Designing a minibinder against small ribosomal subunit protein uS9

The binder covers a mostly hydrophobic stretch of helix on small ribosomal subunit protein uS9, along with neighboring segments rich in arginine and lysine. All structures and outcomes here are computed, not measured, with each mutation's effect inferred from the predicted quality of the interface.

Target sequence: MAQETFNATGKRKESVARVRIVPGSGKVTINQKPMDVYFGRPVLRMVVNQPFSVTEMENKFDVLVNVHGGGVSGQAGAIKHGISKALVDYDEALRPALKKAGFLTRDARTVERKKYGRHKARKSTQFSKR

Starting binder, 86 residues in three helices: SEEERRRVNEFARQFRRTVEEPEAKTGELQRRFGELSELLQRGVERSGRELPILLEALREVEQSDEVDADYVEEIRDFALVALQQL

Structure prediction before any mutation:
């Protein structure tokens, strides 16, 4: 076999990412676009790379991703989740580092905007800022 | 140094406690992101690309009048991991 592929599905909120990793040089392709094109914000590119960073597997795999649903931030998280699961499929010895970082679980927690009369309550907040 | 690492670890515990409360408020996270960015600017010198990129993202969120809550959640999660490795 010239090479093996390792597949996983990652999820974050409404985003679903089908991830395939294959031995390579670290090239990441998302929806047929380079990662640098797909994610304009550098921090989202770093989110995608975190599984490789915590396992010290940087630049050892090429990554192919088909992702859909949610916004770009949730998609980055879904891809992170999928890469982490694919890395475990590649080598179970990587599981402890990925589990310690929390990359193997879906996190349902959300940042909630203040619902009680935030900027829609035109005057009440100005007294609380004194 | 070991003293700086211990201060970062103490901050990381306080940061985690604050940002992992159920239904954390965006404004509270913006304030904590500002505090984290100042800590990283002053106390930790790392040659890795991750810390400068994280610093820029934290400041972007802190300084924005309106931010996407999904983006804030991803920055929160990234910061927690980065603090864990300092």
């Amino acid at each position: 076999m010239a090479q093996e592929t390792f597949n996983a599905t990652g999820k974050r909120k409404e985003s679903v990412a089908r991830v395939r990793i294959v031995p390579g040089s670290g090239k990441v392709t998302i929806n047929q676009k380079p990662m640098d094109v797909y994610f304009g914000r550098p921090v989202l590119r770093m989110v995608v790379n975190q599984p490789f960073s915590v396992t010290e597997m940087e630049n050892k795999f090429d990554v192919l991703v088909n992702v859909h649903g949610g916004g770009v931030s949730g998609q980055a998280g879904a891809i992170k989740h999928g890469i982490s699961k694919a890395l475990v499929d590649y080598d179970e010895a990587l599981r402890p580092a990925l589990k310690k970082a929390g990359f193997l679980t879906r996190d349902a927690r959300t940042v909630e905007r203040k619902k009680y009369g935030r900027h829609k309550a035109r005057k009440s907040t100005q007294f609380s800022k004194r | 140094s070991e003293e700086e690492r211990r201060r970062v670890n103490e901050f990381a515990r306080q940061f985690r406690r604050t940002v992992e409360e159920p239904e954390a408020k965006t404004g509270e996270l913006q304030r904590r992101f500002g505090e984290l960015s100042e800590l990283l600017q002053r106390g930790v010198e790392r040659s890795g690309r991750e810390l400068p990129i994280l610093l820029e993202a934290l400041r972007e969120v802190e300084q924005s009048d309106e931010v996407d809550a999904d983006y804030v959640e991803e920055i929160r999660d990234f910061a927690l991991v980065a603090l864990q490795q300092l």

At the start, binder Ile53 (helix 2), Tyr71 and Phe78 (helix 3) gather around target Val43 and its neighbors. Binder Asp70, Glu73, Glu74 and Asp77 form an acidic strip facing target Arg12 and Lys13. Each variant is compared with the reference, meaning the best design so far, beginning with this one.

1. Lys25Phe/Asp68Glu/Glu73Asn/Glu74Lys is predicted to be harmful. In the reference, binder Glu73 and Glu74 both form salt bridges with target Arg12. Neutralizing one and reversing the other plausibly spoils that charge match, but the variant cannot be placed reliably on the target, and no single mutation can be blamed.

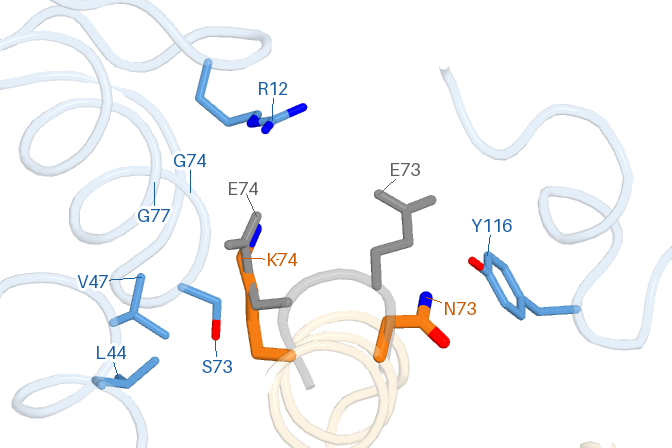
Glu74Lys and Glu73Asn, with old side chains gray, new ones orange, and target residues including Arg12 and Ser73 blue. These views use one predicted model apiece and draw its polar contacts as dashes; a bond that most other predictions lack is treated as absent in the text.

2. With Glu20Leu/Glu73Lys/Asp77Phe/Phe78Arg, predicted affinity falls. The binder gives up acids that pair with target Arg109, Arg12 and Lys13, and a charge replaces the ring lying against target Val43, Met46 and Val47. Either change could account for the loss; no dependable binding geometry emerges to separate them.

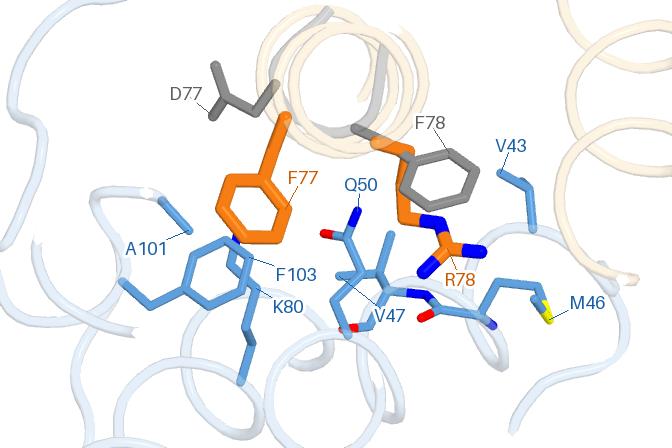
Phe78Arg and Asp77Phe, overlaid on the earlier pose near target Val43, Met46, Val47 and Gln50.

3. Thr18Ile is expected to help, and it enters the reference. Neither side chain at this helix 1 position keeps contact with the target. Elsewhere, binder Phe78 gains a backbone hydrogen bond to target Gln50, and binder Val81 reaches target Ala101. The effect seems indirect, perhaps because isoleucine suits a helix better than threonine.

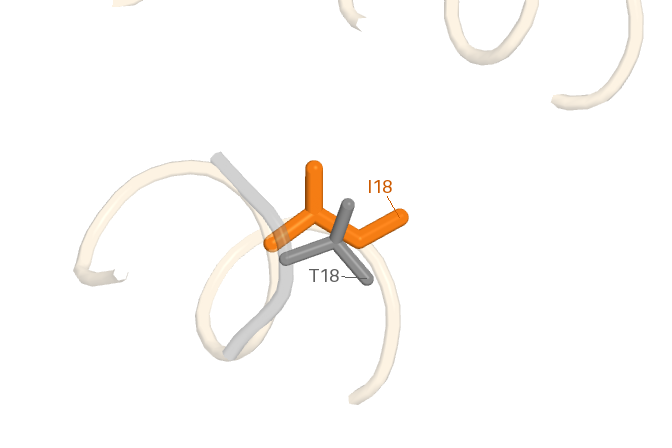
Thr18Ile, with the old binder overlaid on the new pose and no target residue nearby.

4. Glu50Tyr weakens the modelled interaction. Binder Glu50, on helix 2, rests against target Met46. A ring might seem a good partner for methionine, but this one may be too bulky for the space. That remains a guess, because the variant's placement is uncertain.

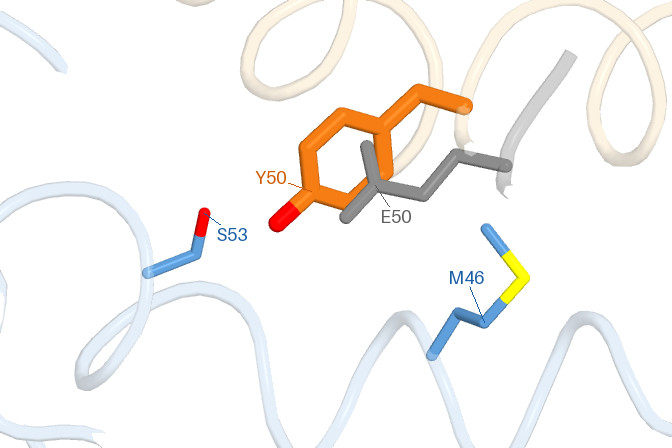
Glu50Tyr, overlaid on the earlier pose beside target Met46 and Ser53.

5. Predicted affinity is lower for Lys25Met/Thr26Leu/Glu74Thr/Val81Gln. Binder Val81 sits against target Gln50, Ala101 and Phe103, a partly nonpolar spot that may suit glutamine poorly. Binder Glu74's salt bridge is also removed, while the two helix 1 positions have no lasting contact to lose. Without a trustworthy complex, the cause stays open.

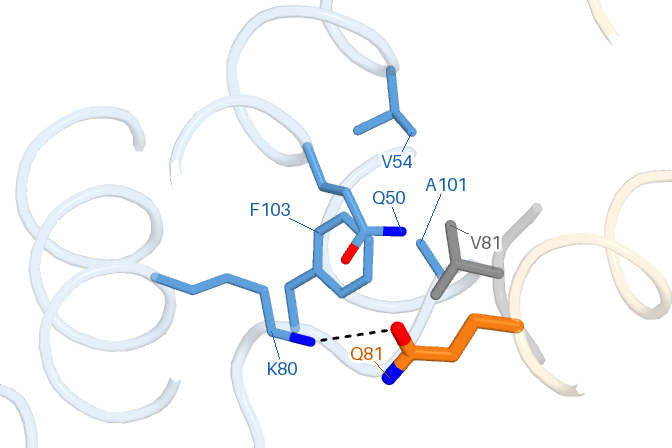
Val81Gln beside target Gln50, Ala101 and Phe103.

6. Pro22Leu/Thr26Val/Glu74Thr/Ile75Met makes the modelled interaction much stronger, and all four mutations carry forward. Binder Met75 lies against target Val43, where the reference's Ile75 has no stable contact. Binder Thr74 trades the salt bridge with target Arg12 for a light brush with target Leu44, Val47 and Ser73. Binder positions 22 and 26 stay off the interface, though removing proline may steady helix 1. The whole binder shifts, bringing its Leu39 and Arg42 to target Glu56 and its Arg46 to target Ser53, while its Ala57 contact and its Glu60 and Asp77 salt bridges lapse. Glu74Thr also appears in variant 5, so the credit belongs to the combination.

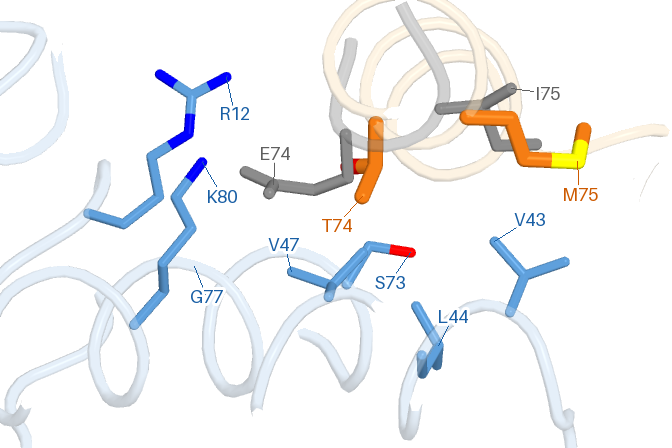
Glu74Thr and Ile75Met with target Arg12, Val43, Leu44, Val47 and Ser73.

7. With Leu80Gln, predicted affinity rises sharply, making this the new reference. Neither residue at this helix 3 position steadily touches the target. Binder Glu60 regains its salt bridge with target Arg41, but binder Gln84 loses its hydrogen bond to the backbone of target Lys100, and binder Arg7 approaches the similarly charged target Lys13. These mixed changes do not explain so large a gain.

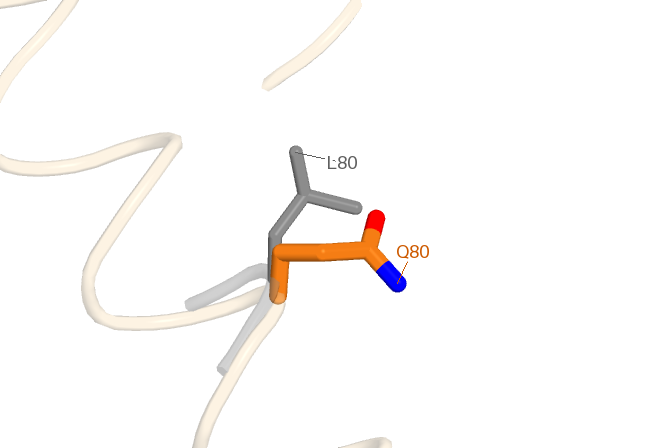
Leu80Gln, with no target residue close enough to draw.

8. Gln84Asp is expected to hurt badly. Binder Gln84, late in helix 3, only grazes target Lys100, and the shorter aspartate makes no lasting contact despite its complementary charge. The salt bridge from binder Glu60 to target Arg41 also disappears, so the damage may be partly indirect.

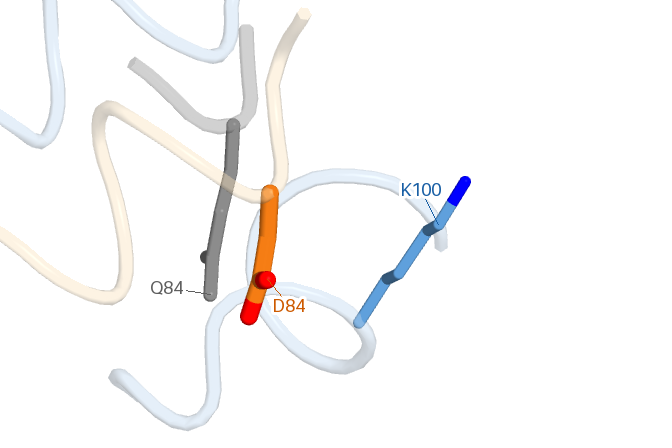
Gln84Asp near target Lys100.

9. Thr74Leu is predicted to be harmless but no real help, so the reference keeps threonine. Both side chains touch target Val47, and leucine also reaches target Ser73. The position appears to accept a larger hydrophobic residue without rewarding it.

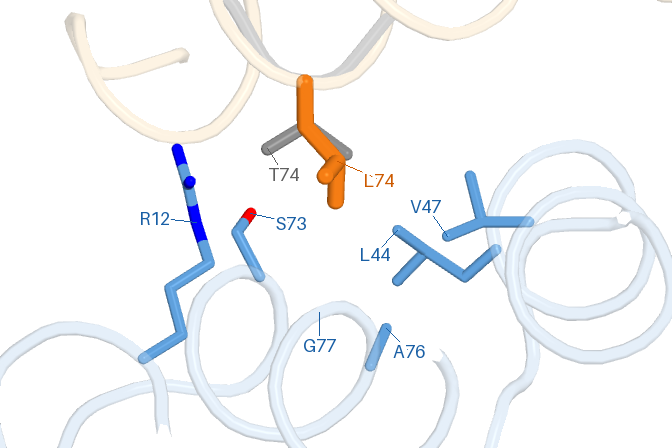
Thr74Leu among target Leu44, Val47 and Ser73.

10. Predicted affinity is far lower with Glu50Asp/Leu54Val/Glu73Asp/Gln85Met. In the reference, binder Glu50 and Leu54 contact target Met46, binder Glu73 pairs with target Arg12, and binder Gln85 touches target Val54. Three of the mutations preserve chemistry but shorten the side chain, which suggests lost reach, although no reliable complex is available to confirm it.

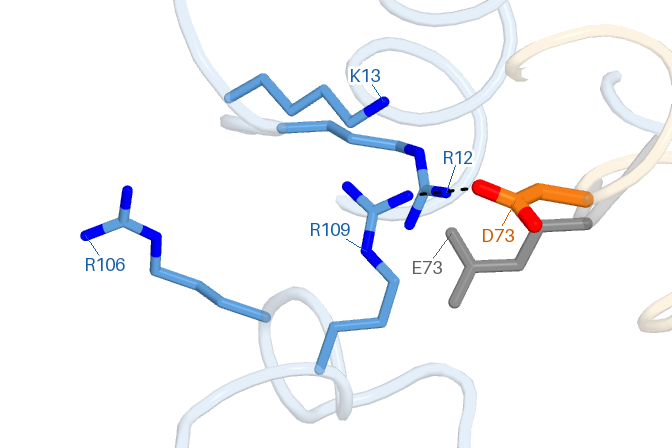
Glu73Asp near target Arg12, Lys13, Arg106 and Arg109.

11. Leu39Phe/Arg46Asn/Glu60Asp/Tyr71Gly is predicted to be very harmful. Glycine removes the binder ring that covers target Arg41, Val43 and Leu44, and may loosen helix 3. The other mutations alter helix 2 residues that meet target Arg41, Ser53, Glu56 and Glu58. The variant finds no convincing placement, and the effects cannot be separated here.

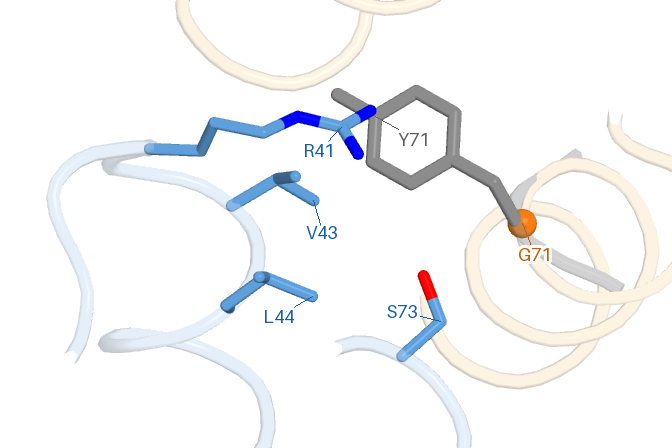
Tyr71Gly beside target Arg41, Val43 and Leu44.

12. The modelled interaction gets much weaker with Arg46Tyr/Tyr71His/Phe78Tyr/Gln84Leu. Binder position 46 loses the charge that pairs with target Glu56 and Glu58, the ring at 71 becomes smaller and more polar, and the ring at 78 gains a hydroxyl near target Met46 and Val47. Each is a plausible cost, but the new contacts are too uncertain to read.

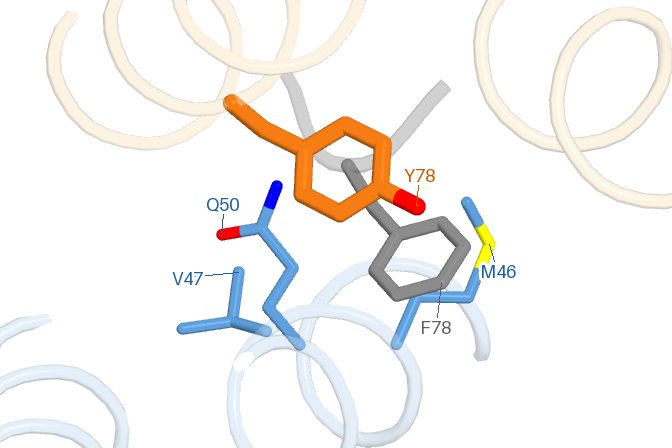
Phe78Tyr with target Met46, Val47 and Gln50.

13. Asp77Glu leaves predicted affinity about the same and is not kept. Binder Asp77 has no consistent partner in this reference, whereas the longer glutamate forms a salt bridge with target Arg12. The cost of desolvating and ordering the charged side chains may cancel the benefit.

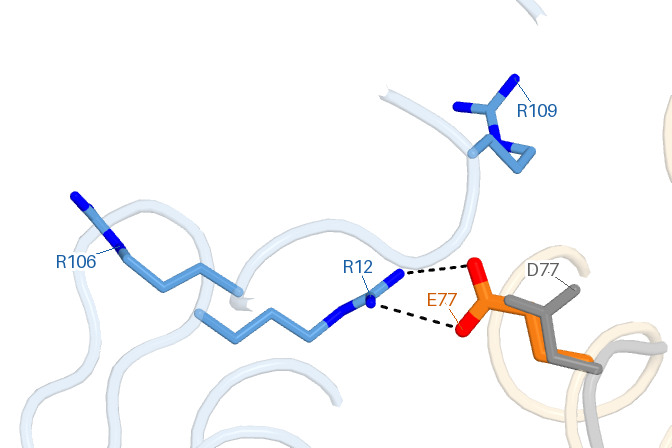
Asp77Glu near target Arg12, Arg106 and Arg109.

14. With Phe78Met, predicted affinity falls steeply. Methionine still touches target Met46, Val47 and Gln50, and adds target Val43. However, the backbone hydrogen bond to target Gln50 is gone, and binder Ile53 comes off target Pro42 and Val43. New salt bridges elsewhere do not compensate. The rigid ring probably seats the binder in a way a flexible chain cannot.

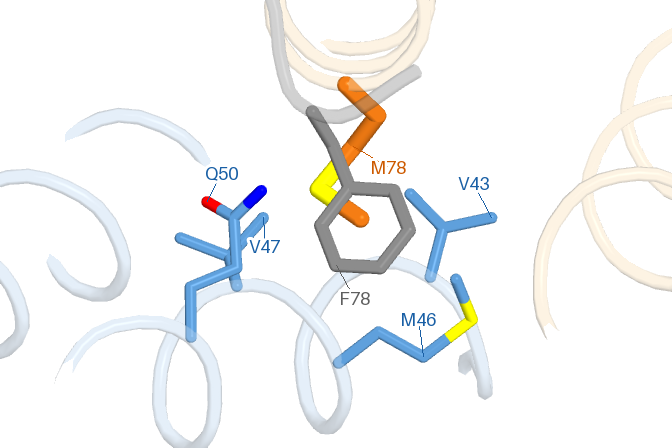
Phe78Met among target Val43, Met46, Val47 and Gln50.

15. Glu50Asp/Leu54Ile/Glu73Lys/Asp77Glu is expected to hurt a great deal. Lysine replaces the binder acid paired with target Arg12, and binder positions 50 and 54 change shape beside target Met46. Asp77Glu is harmless alone, so suspicion falls on the other three, though the variant has no clear binding mode to inspect.

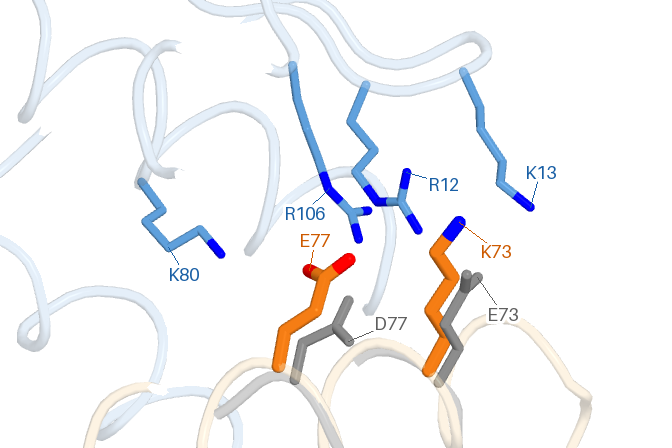
Glu73Lys and Asp77Glu, overlaid on the earlier pose near target Arg12 and Lys13.

16. Ile53Glu greatly weakens the modelled interaction. Isoleucine nestles against target Pro42, Val43 and Met46, while glutamate retains only Met46. The binder moves, and its Leu39 and Arg42 lose hold of target Glu56. A carboxylate is probably too costly to bury on this nonpolar surface, even with new polar contacts forming elsewhere.

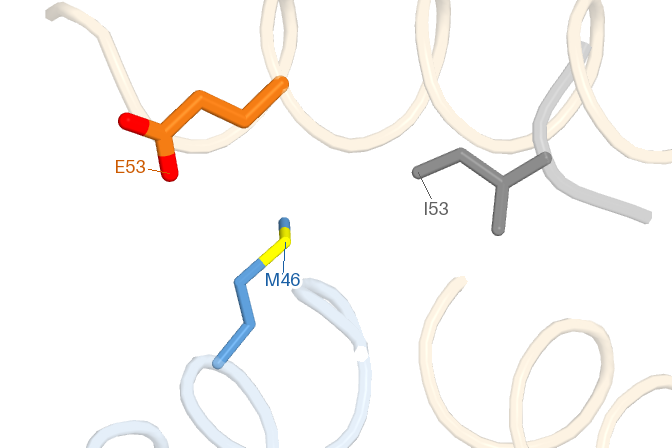
Ile53Glu beside target Met46, with the old binder overlaid on the new pose.

17. Arg46Asn alone is predicted to be strongly harmful. Arginine lies along target Ser53 and forms salt bridges with target Glu56 and Glu58, whereas asparagine manages only a hydrogen bond to Glu58. This acidic loop appears to want length and positive charge, and the mutation may well contribute to the loss in variant 11.

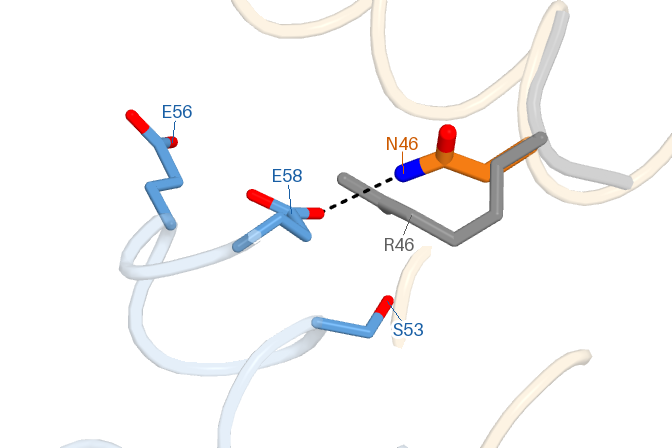
Arg46Asn with target Ser53, Glu56 and Glu58.

18. For Ala82Ser, predicted affinity is much lower. Binder Ala82, on helix 3, just brushes target Gln50, and serine hydrogen bonds to it. Meanwhile, binder Leu39 leaves target Glu56, and binder Arg46 swaps its packing against target Ser53 for a hydrogen bond. The hydroxyl may disturb a close fit, but the contacts do not clearly explain the size of the drop.

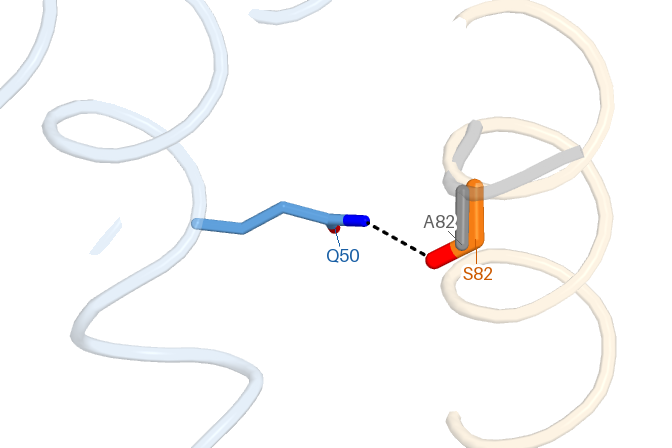
Ala82Ser next to target Gln50.

The best design overall is variant 7, which carries Thr18Ile/Pro22Leu/Thr26Val/Glu74Thr/Ile75Met/Leu80Gln. Its interface is confidently modelled, and its predicted affinity is far higher than the starting binder's.

Final sequence: SEEERRRVNEFARQFRRIVEELEAKVGELQRRFGELSELLQRGVERSGRELPILLEALREVEQSDEVDADYVETMRDFAQVALQQL

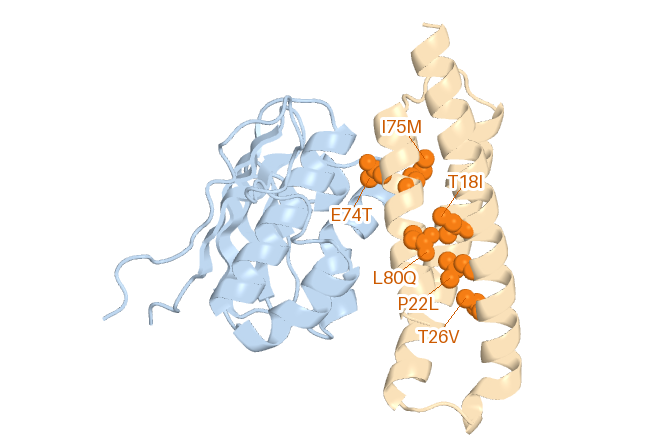
The whole final complex, with the target pale blue, the binder pale orange and side chains that differ from the start as orange spheres.

The predictions favor a hydrophobic center over target Pro42, Val43, Leu44, Met46 and Val47. Single mutations make the best case for nonpolar Ile53 and aromatic Phe78 on the binder. Binder Leu54, Tyr71, Met75 and Val81 extend the packing, though they are tested only in combinations. Nearby, binder position 74 accepts threonine or leucine, 50 prefers glutamate to tyrosine, 82 prefers alanine to serine, and 84 prefers glutamine to aspartate.

Around that center, the predictions favor long side chains of complementary charge. Binder Arg46 has the clearest support, joining binder Arg42 at the loop containing target Glu56 and Glu58. Binder Glu60, Asp70 and Glu73 meet target Arg41, Lys13 and Arg12, respectively. Binder Ile18 and Gln80 are also favored, despite making no steady contact. Avoid putting charge in the hydrophobic center or shortening the residues that reach charged partners, and do not assume that an added salt bridge or hydrogen bond will raise predicted affinity.